Scientist: An arginine juts from a helix beside an exposed strand on our target, a GTPase from Oxalobacteraceae.

The target is: MNAPTPTTLVLGADIAAREAAIAARLPRDVPTAIILEGIPTGGSPLDEAMPSLHVARIAPACLCCTGNLTLRVTLNRLLRQRPQRLFISLANAEHLERLRAFLAAPPYDALLVLTQDLHA

The starting binder, a nanobody numbered sequentially, is: QVQLQESGGGLVQAGGSLRLSCATSTHLEGFDVVAWFRQAPGKEREFVAVLFLDTDYTDYANSVKNRFTISRDNAKNTVYLQMNSLKPEDTAVYYCAALEYSSGRQFTVRFENWGQGTQVTVSS

Computed backbone of the complex, before any changes:
Amino acid sequence: MNAPTPTTLVLGADIAAREAAIAARLPRDVPTAIILEGIPTGGSPLDEAMPSLHVARIAPACLCCTGNLTLRVTLNRLLRQRPQRLFISLANAEHLERLRAFLAAPPYDALLVLTQDLHA
Amino acid sequence: QVQLQESGGGLVQAGGSLRLSCATSTHLEGFDVVAWFRQAPGKEREFVAVLFLDTDYTDYANSVKNRFTISRDNAKNTVYLQMNSLKPEDTAVYYCAALEYSSGRQFTVRFENWGQGTQVTVSS
Repeated sequence: MNAPTPTTLVLGADIAAREAAIAARLPRDVPTAIILEGIPTGGSPLDEAMPSLHVARIAPACLCCTGNLTLRVTLNRLLRQRPQRLFISLANAEHLERLRAFLAAPPYDALLVLTQDLHA
Repeated sequence: QVQLQESGGGLVQAGGSLRLSCATSTHLEGFDVVAWFRQAPGKEREFVAVLFLDTDYTDYANSVKNRFTISRDNAKNTVYLQMNSLKPEDTAVYYCAALEYSSGRQFTVRFENWGQGTQVTVSS
């Protein structure tokens, strides 16, 4: 049985700042998964290909309108890759407590452990 | 272009059962995920069930757990939703949606292909 994946929520209004904060903290040679809400207007440091990095982008409207389906799909797809680190970047903190409750419920409560939030 | 067609809806008494079908225009192995949603009058569309086609992992909304079962038949390119112990609160238009397989290290999850829906009406 694998240890739960350390999971960091990355918060802030500026999409480029959130993505830069994640990029600065990417572990080397550690399988890492990232969920990004939004698409920046310029390039992103997370667009660089790395063998151990998986990145999913989610349109902002999908989180609010579909009862977390997009997040369920994205998270389950990424977790099949058995990452040892997970970052979730959120544009809108309004739903943060619902997201925490979702991640703390089965099956994710056995798969993930939330770490200190990162405020970009 | 992938096409999805729902069928199997209808009128049923509370406590009854229905099986919905989502027929796809391509082999199921070409999809990562197939999911069911529903929308009741005056409400937002809500998640019901999801099937991950590579592992057969399933997940359900809390409101339907232990009453609904999602499954598939690869030979018929069809995903099913078996709905048991139906309640009036299950009355809605039911939609299926699919996500095509992606093997890349970077991807976007967006359900763009939806059927027209099939009406389920549960009378008391």

Colleague: That arginine is R77, and the binder's CDR3 pairs with the strand at target V55 and R57. All structures and outcomes here are computed, so real binding may differ.

Scientist: Would L99I with F107Y disrupt binding?

Colleague: No, predicted binding improves, making this the baseline. In CDR3, I99 packs against target V73 instead of R77, while Y107 keeps the strand pairing but leaves target L78. Neither swap can be credited alone.

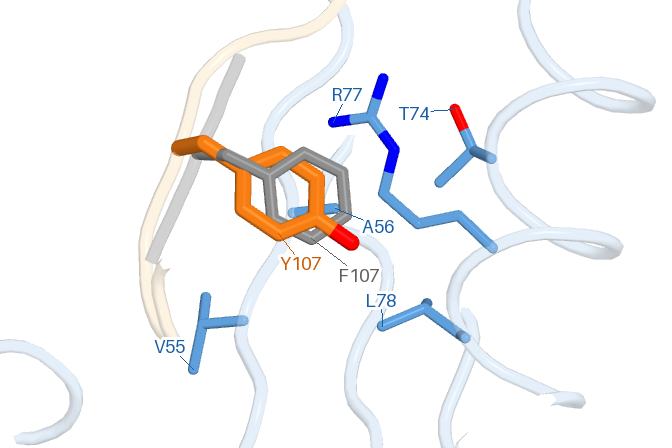
F107Y near target V55, A56, R77 and L78, with the old side chain gray, the new orange and the target blue. These views use one predicted model apiece and draw its polar contacts as dashes; the text goes by what most predictions agree on, which may be fewer bonds.

Scientist: Is it a worse binder after V109L and F111N?

Colleague: Yes, far worse in prediction, with no reliable pose. In CDR3, V109 sat against target T70 and T74, and F111 against L69. Disturbing that packing may be the cause.

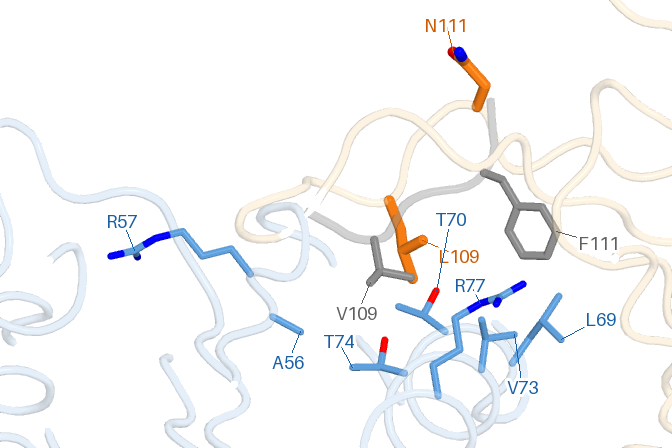
V109L and F111N near target L69, T70 and T74.

Scientist: How should D32E with T108V rank?

Colleague: Level with the baseline in prediction, so neither stays. In CDR1, E32 keeps the salt bridge to target R77 and also reaches R80, without evident benefit. Binder position 108 only grazes the target either way.

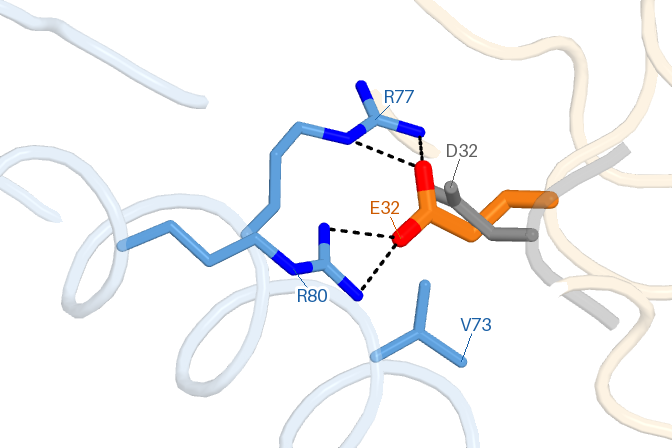
D32E beside target V73, R77 and R80.

Scientist: Does D32E with F52W disrupt association?

Colleague: No, modelled association is promoted, and both carry forward. Binder E32 bridges target R77 and R80, while W52 in CDR2 covers target L69 and V73 rather than R72 and V73. Since D32E brought no gain in the previous candidate, the larger ring probably helps.

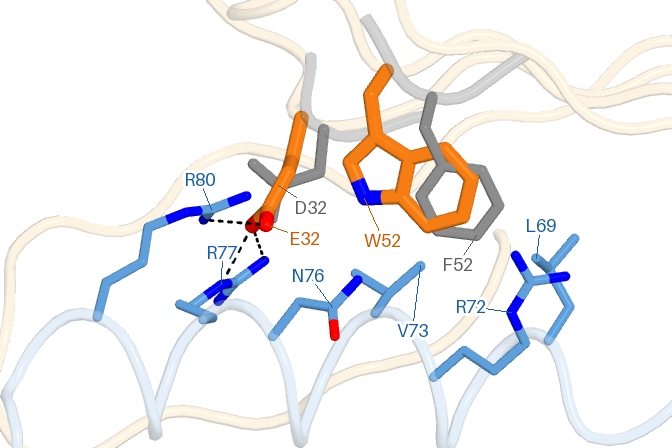
F52W and D32E near target L69, V73, R77 and R80.

Scientist: Would W52F with Y57D disrupt binding?

Colleague: Yes, predicted binding weakens. Binder F52 still reaches target L69 and V73 and adds R72, while D57 loses the tyrosine's faint touch on that arginine. These contacts don't readily explain the drop.

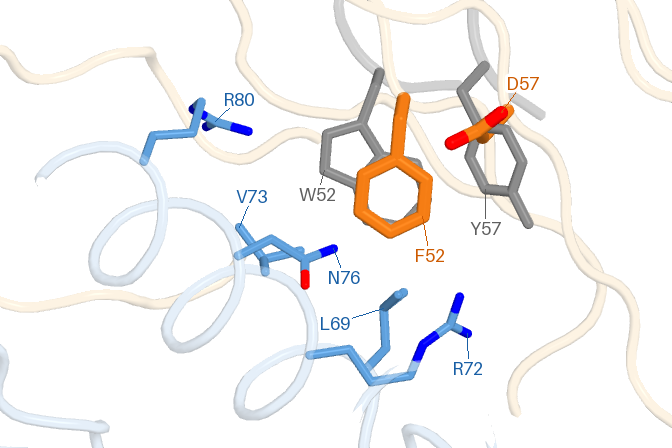
W52F and Y57D near target L69, R72 and V73.

Scientist: Is the binder worse after E32G and R105K?

Colleague: Yes, it is predicted to bind far worse, and the pose shifts. Glycine forfeits the salt bridges to target R77 and R80, whereas binder K105 still pairs with V55. Binder F47 and V50 also leave target L69. Losing the acid is a plausible cause.

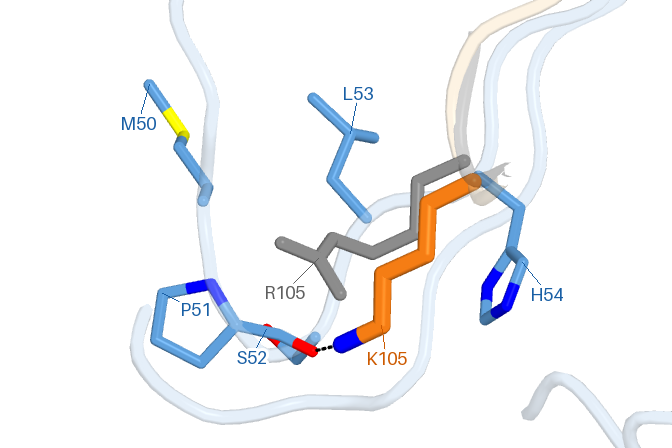
R105K beside target P51 and H54.

Scientist: Where does S102L with R105Q rank?

Colleague: Above the baseline in prediction, so it takes over. In CDR3, L102 rests against target R77, which serine hardly reached. Binder Q105 keeps the strand pairing and hydrogen-bonds to the backbone of target M50 and L53, a job suited to an amide. Either swap could be responsible.

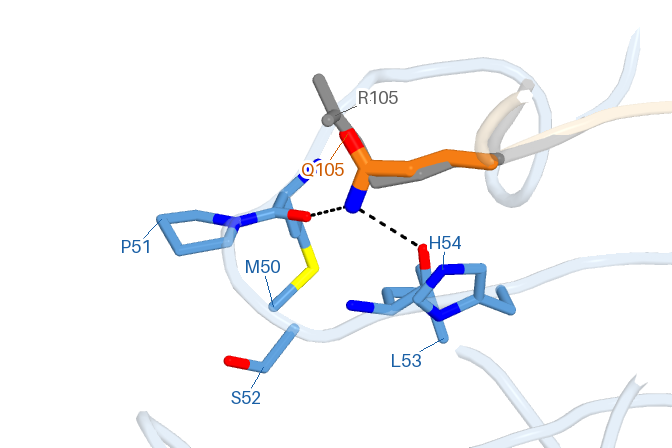
R105Q beside target M50, L53 and H54.

Scientist: Does W52F with Q106H disrupt association?

Colleague: Yes, computed association suffers. Binder F52 retains target V73, but H106 in CDR3 loses glutamine's packing and hydrogen bond with target D47. A ring may fit there less well than a flexible amide, though W52F could also contribute.

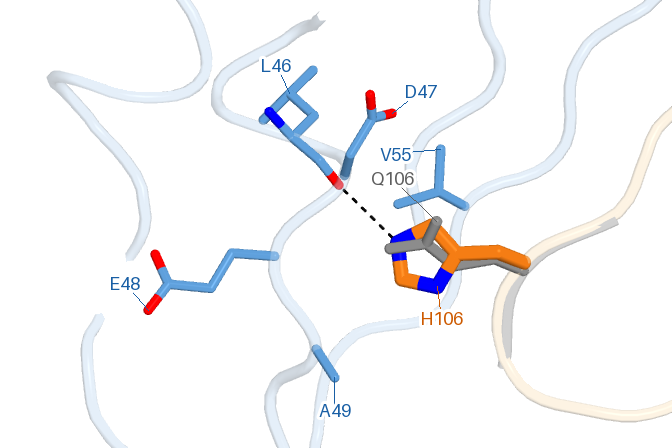
Q106H beside target L46, D47 and V55.

Scientist: Would T55Y with F111Q disrupt binding?

Colleague: No, predicted binding looks undisturbed, and the baseline stands. In CDR2, Y55 gains packing and a hydrogen bond with target R80, while binder Q111, F47 and V50 lose target L69. Gains and losses may cancel.

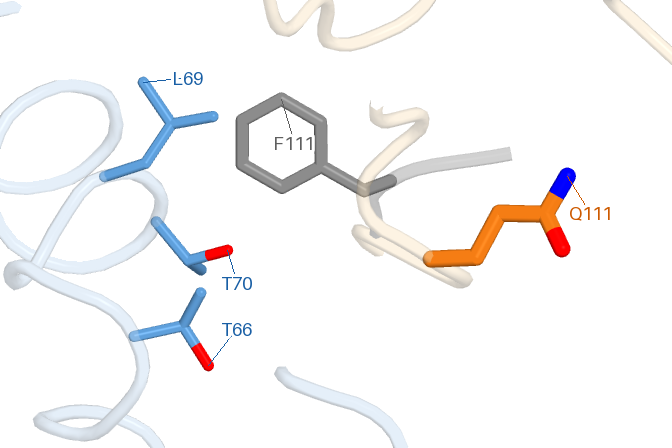
F111Q near target T66, L69 and T70.

Scientist: Is the binder worse with D54E and V109Y?

Colleague: Yes, far worse in prediction, with no convincing placement. Binder D54 bridged target R77 and R80, and V109 paired with the backbone of R57 and A59. Glutamate keeps the charge, so I suspect tyrosine is too bulky between strand and helix.

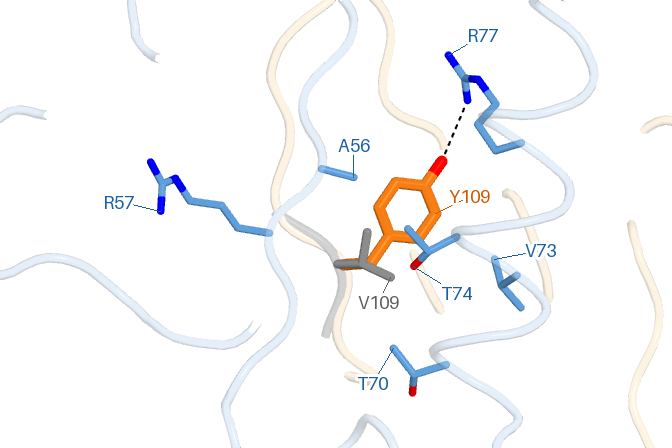
V109Y among target R57, T70 and T74.

Scientist: How does W52F with Y107F rank?

Colleague: Below the baseline in predicted binding. Binder F52 adds target R72 and F107 adds R77 and L78, yet binder E32 and D54 lose their salt bridges to R77. The extra packing may not repay that loss.

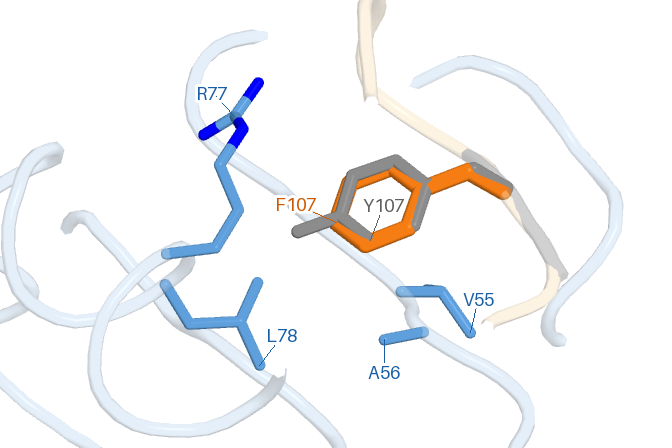
Y107F near target A56, R77 and L78.

Scientist: Do V50T and V109D disrupt association?

Colleague: Yes, severely in the prediction, leaving no dependable pose. Binder V50 in CDR2 touched target L69, and V109 touched T70 and T74. Both swaps add polarity, and burying aspartate's charge could be especially costly.

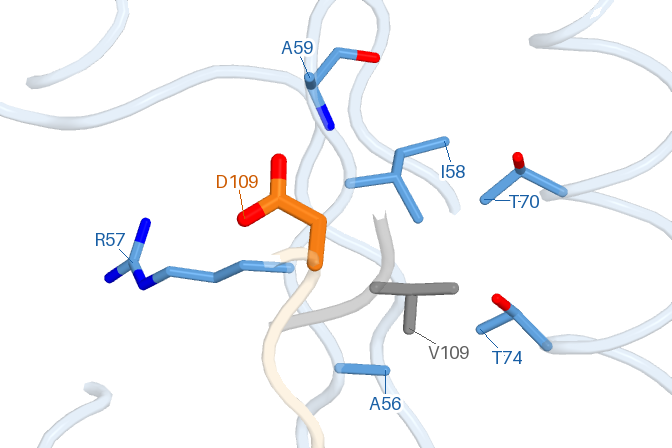
V109D among target R57, A59, T70 and T74.

Scientist: Would E32D with D54W disrupt binding?

Colleague: Yes, a large loss is expected. Binder D32 still bridges target R77, but W54 finds no stable contact where aspartate engaged R77 and R80. Removing that CDR2 charge is the likelier cause.

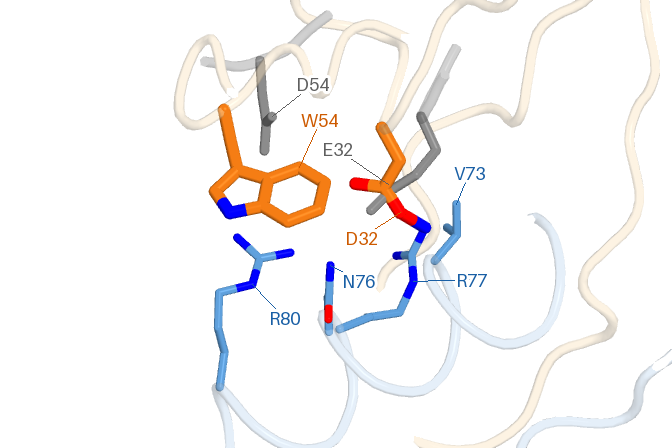
E32D and D54W near target V73, R77 and R80.

Scientist: Is the candidate with D54N and I99L worse?

Colleague: Yes, it is modelled to bind worse. Binder L99 keeps target V73, while N54, similar to aspartate in size but neutral, loses R77 and R80. That again suggests charge matters, although I99L may share the blame.

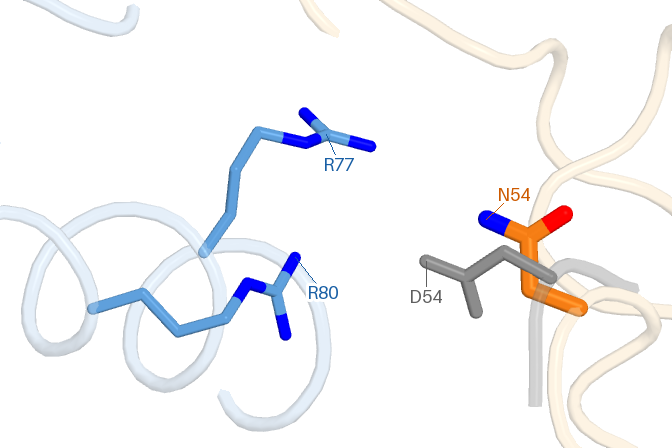
D54N beside target R77 and R80.

Scientist: How should L102Q with V109Q rank?

Colleague: Level in prediction, so the baseline remains. Binder Q102 trades packing against target R77 for a backbone hydrogen bond. Binder Q109 loses target A59 and T70 but still pairs with R57 and hydrogen-bonds to T74, which may compensate.

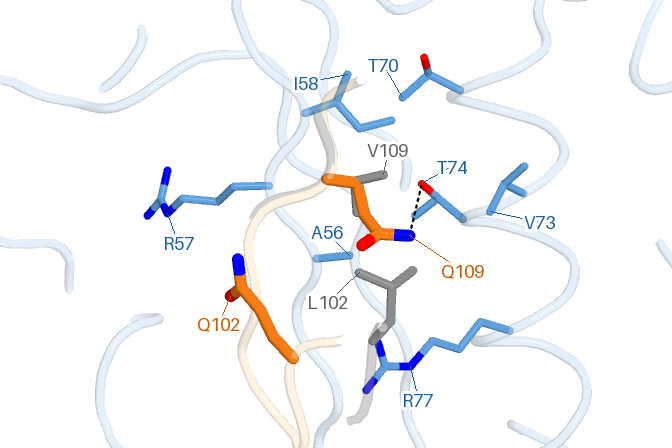
V109Q and L102Q near target R57, T74 and R77.

Scientist: Does D54E with Y101E disrupt association?

Colleague: No, computed association is unaffected, and neither swap is kept. Binder E54 bridges target R80 but not R77, and E101 loses only a glancing touch on R77. Either acid seems acceptable at binder position 54.

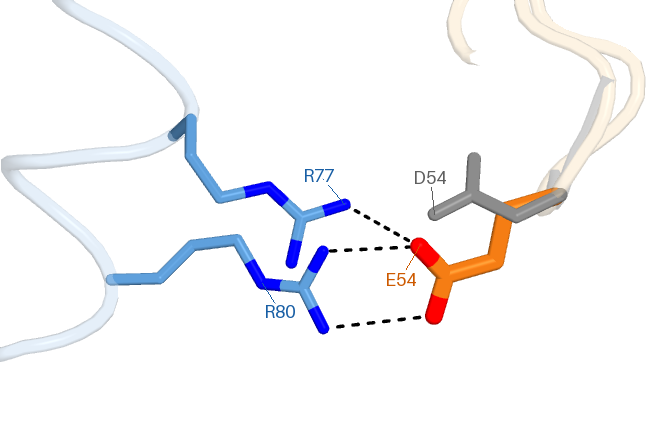
D54E beside target R77 and R80.

Scientist: Would Y101F with G104D disrupt binding?

Colleague: Yes, predicted binding falls sharply, with no trustworthy pose. Binder Y101 and G104 only brushed target R77 and H54, so contacts explain little. As position 101 tolerated glutamate, CDR3 may need glycine's small size or flexibility at 104.

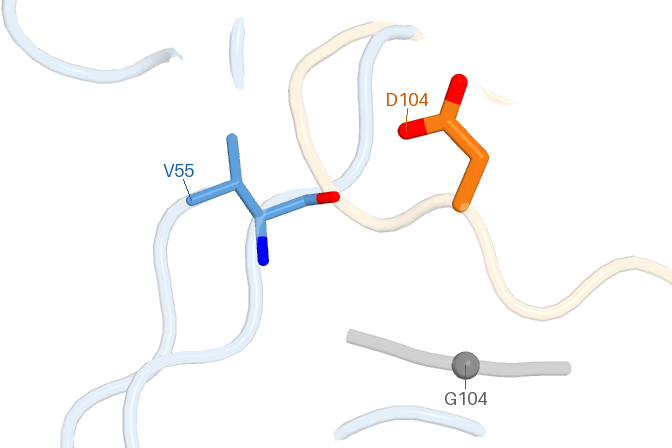
G104D near target V55, with the variant laid onto the earlier design's pose.

Scientist: Which design comes out best?

Colleague: The one carrying D32E, F52W, L99I, S102L, R105Q and F107Y. Its interface is confidently modelled, and it is predicted to bind far better than the start.

Its sequence is: QVQLQESGGGLVQAGGSLRLSCATSTHLEGFEVVAWFRQAPGKEREFVAVLWLDTDYTDYANSVKNRFTISRDNAKNTVYLQMNSLKPEDTAVYYCAAIEYLSGQQYTVRFENWGQGTQVTVSS

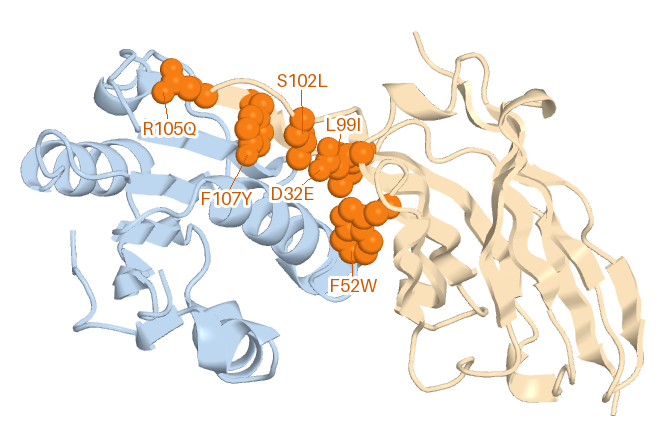
The final complex, with the target pale blue, the binder pale orange and side chains differing from the start as orange spheres.

Scientist: So what does this target want from a binder?

Colleague: The predictions favor a CDR3 that pairs with the backbone of target V55, R57 and A59, with binder glutamines at 105 and 106 for further hydrogen bonds, tyrosine at 107, and valine at 109, where glutamine also appears tolerated. Along the helix, they favor binder acids at 32 and 54 facing target R77 and R80, leucine at 102 against R77, tryptophan at 52 and isoleucine at 99 over V73, and hydrophobic cover for L69.

They argue against removing those acids, returning to phenylalanine at 52, putting aspartate at 104, or placing leucine, tyrosine or aspartate at 109. Because the swaps come in pairs, each single-position preference remains an inference.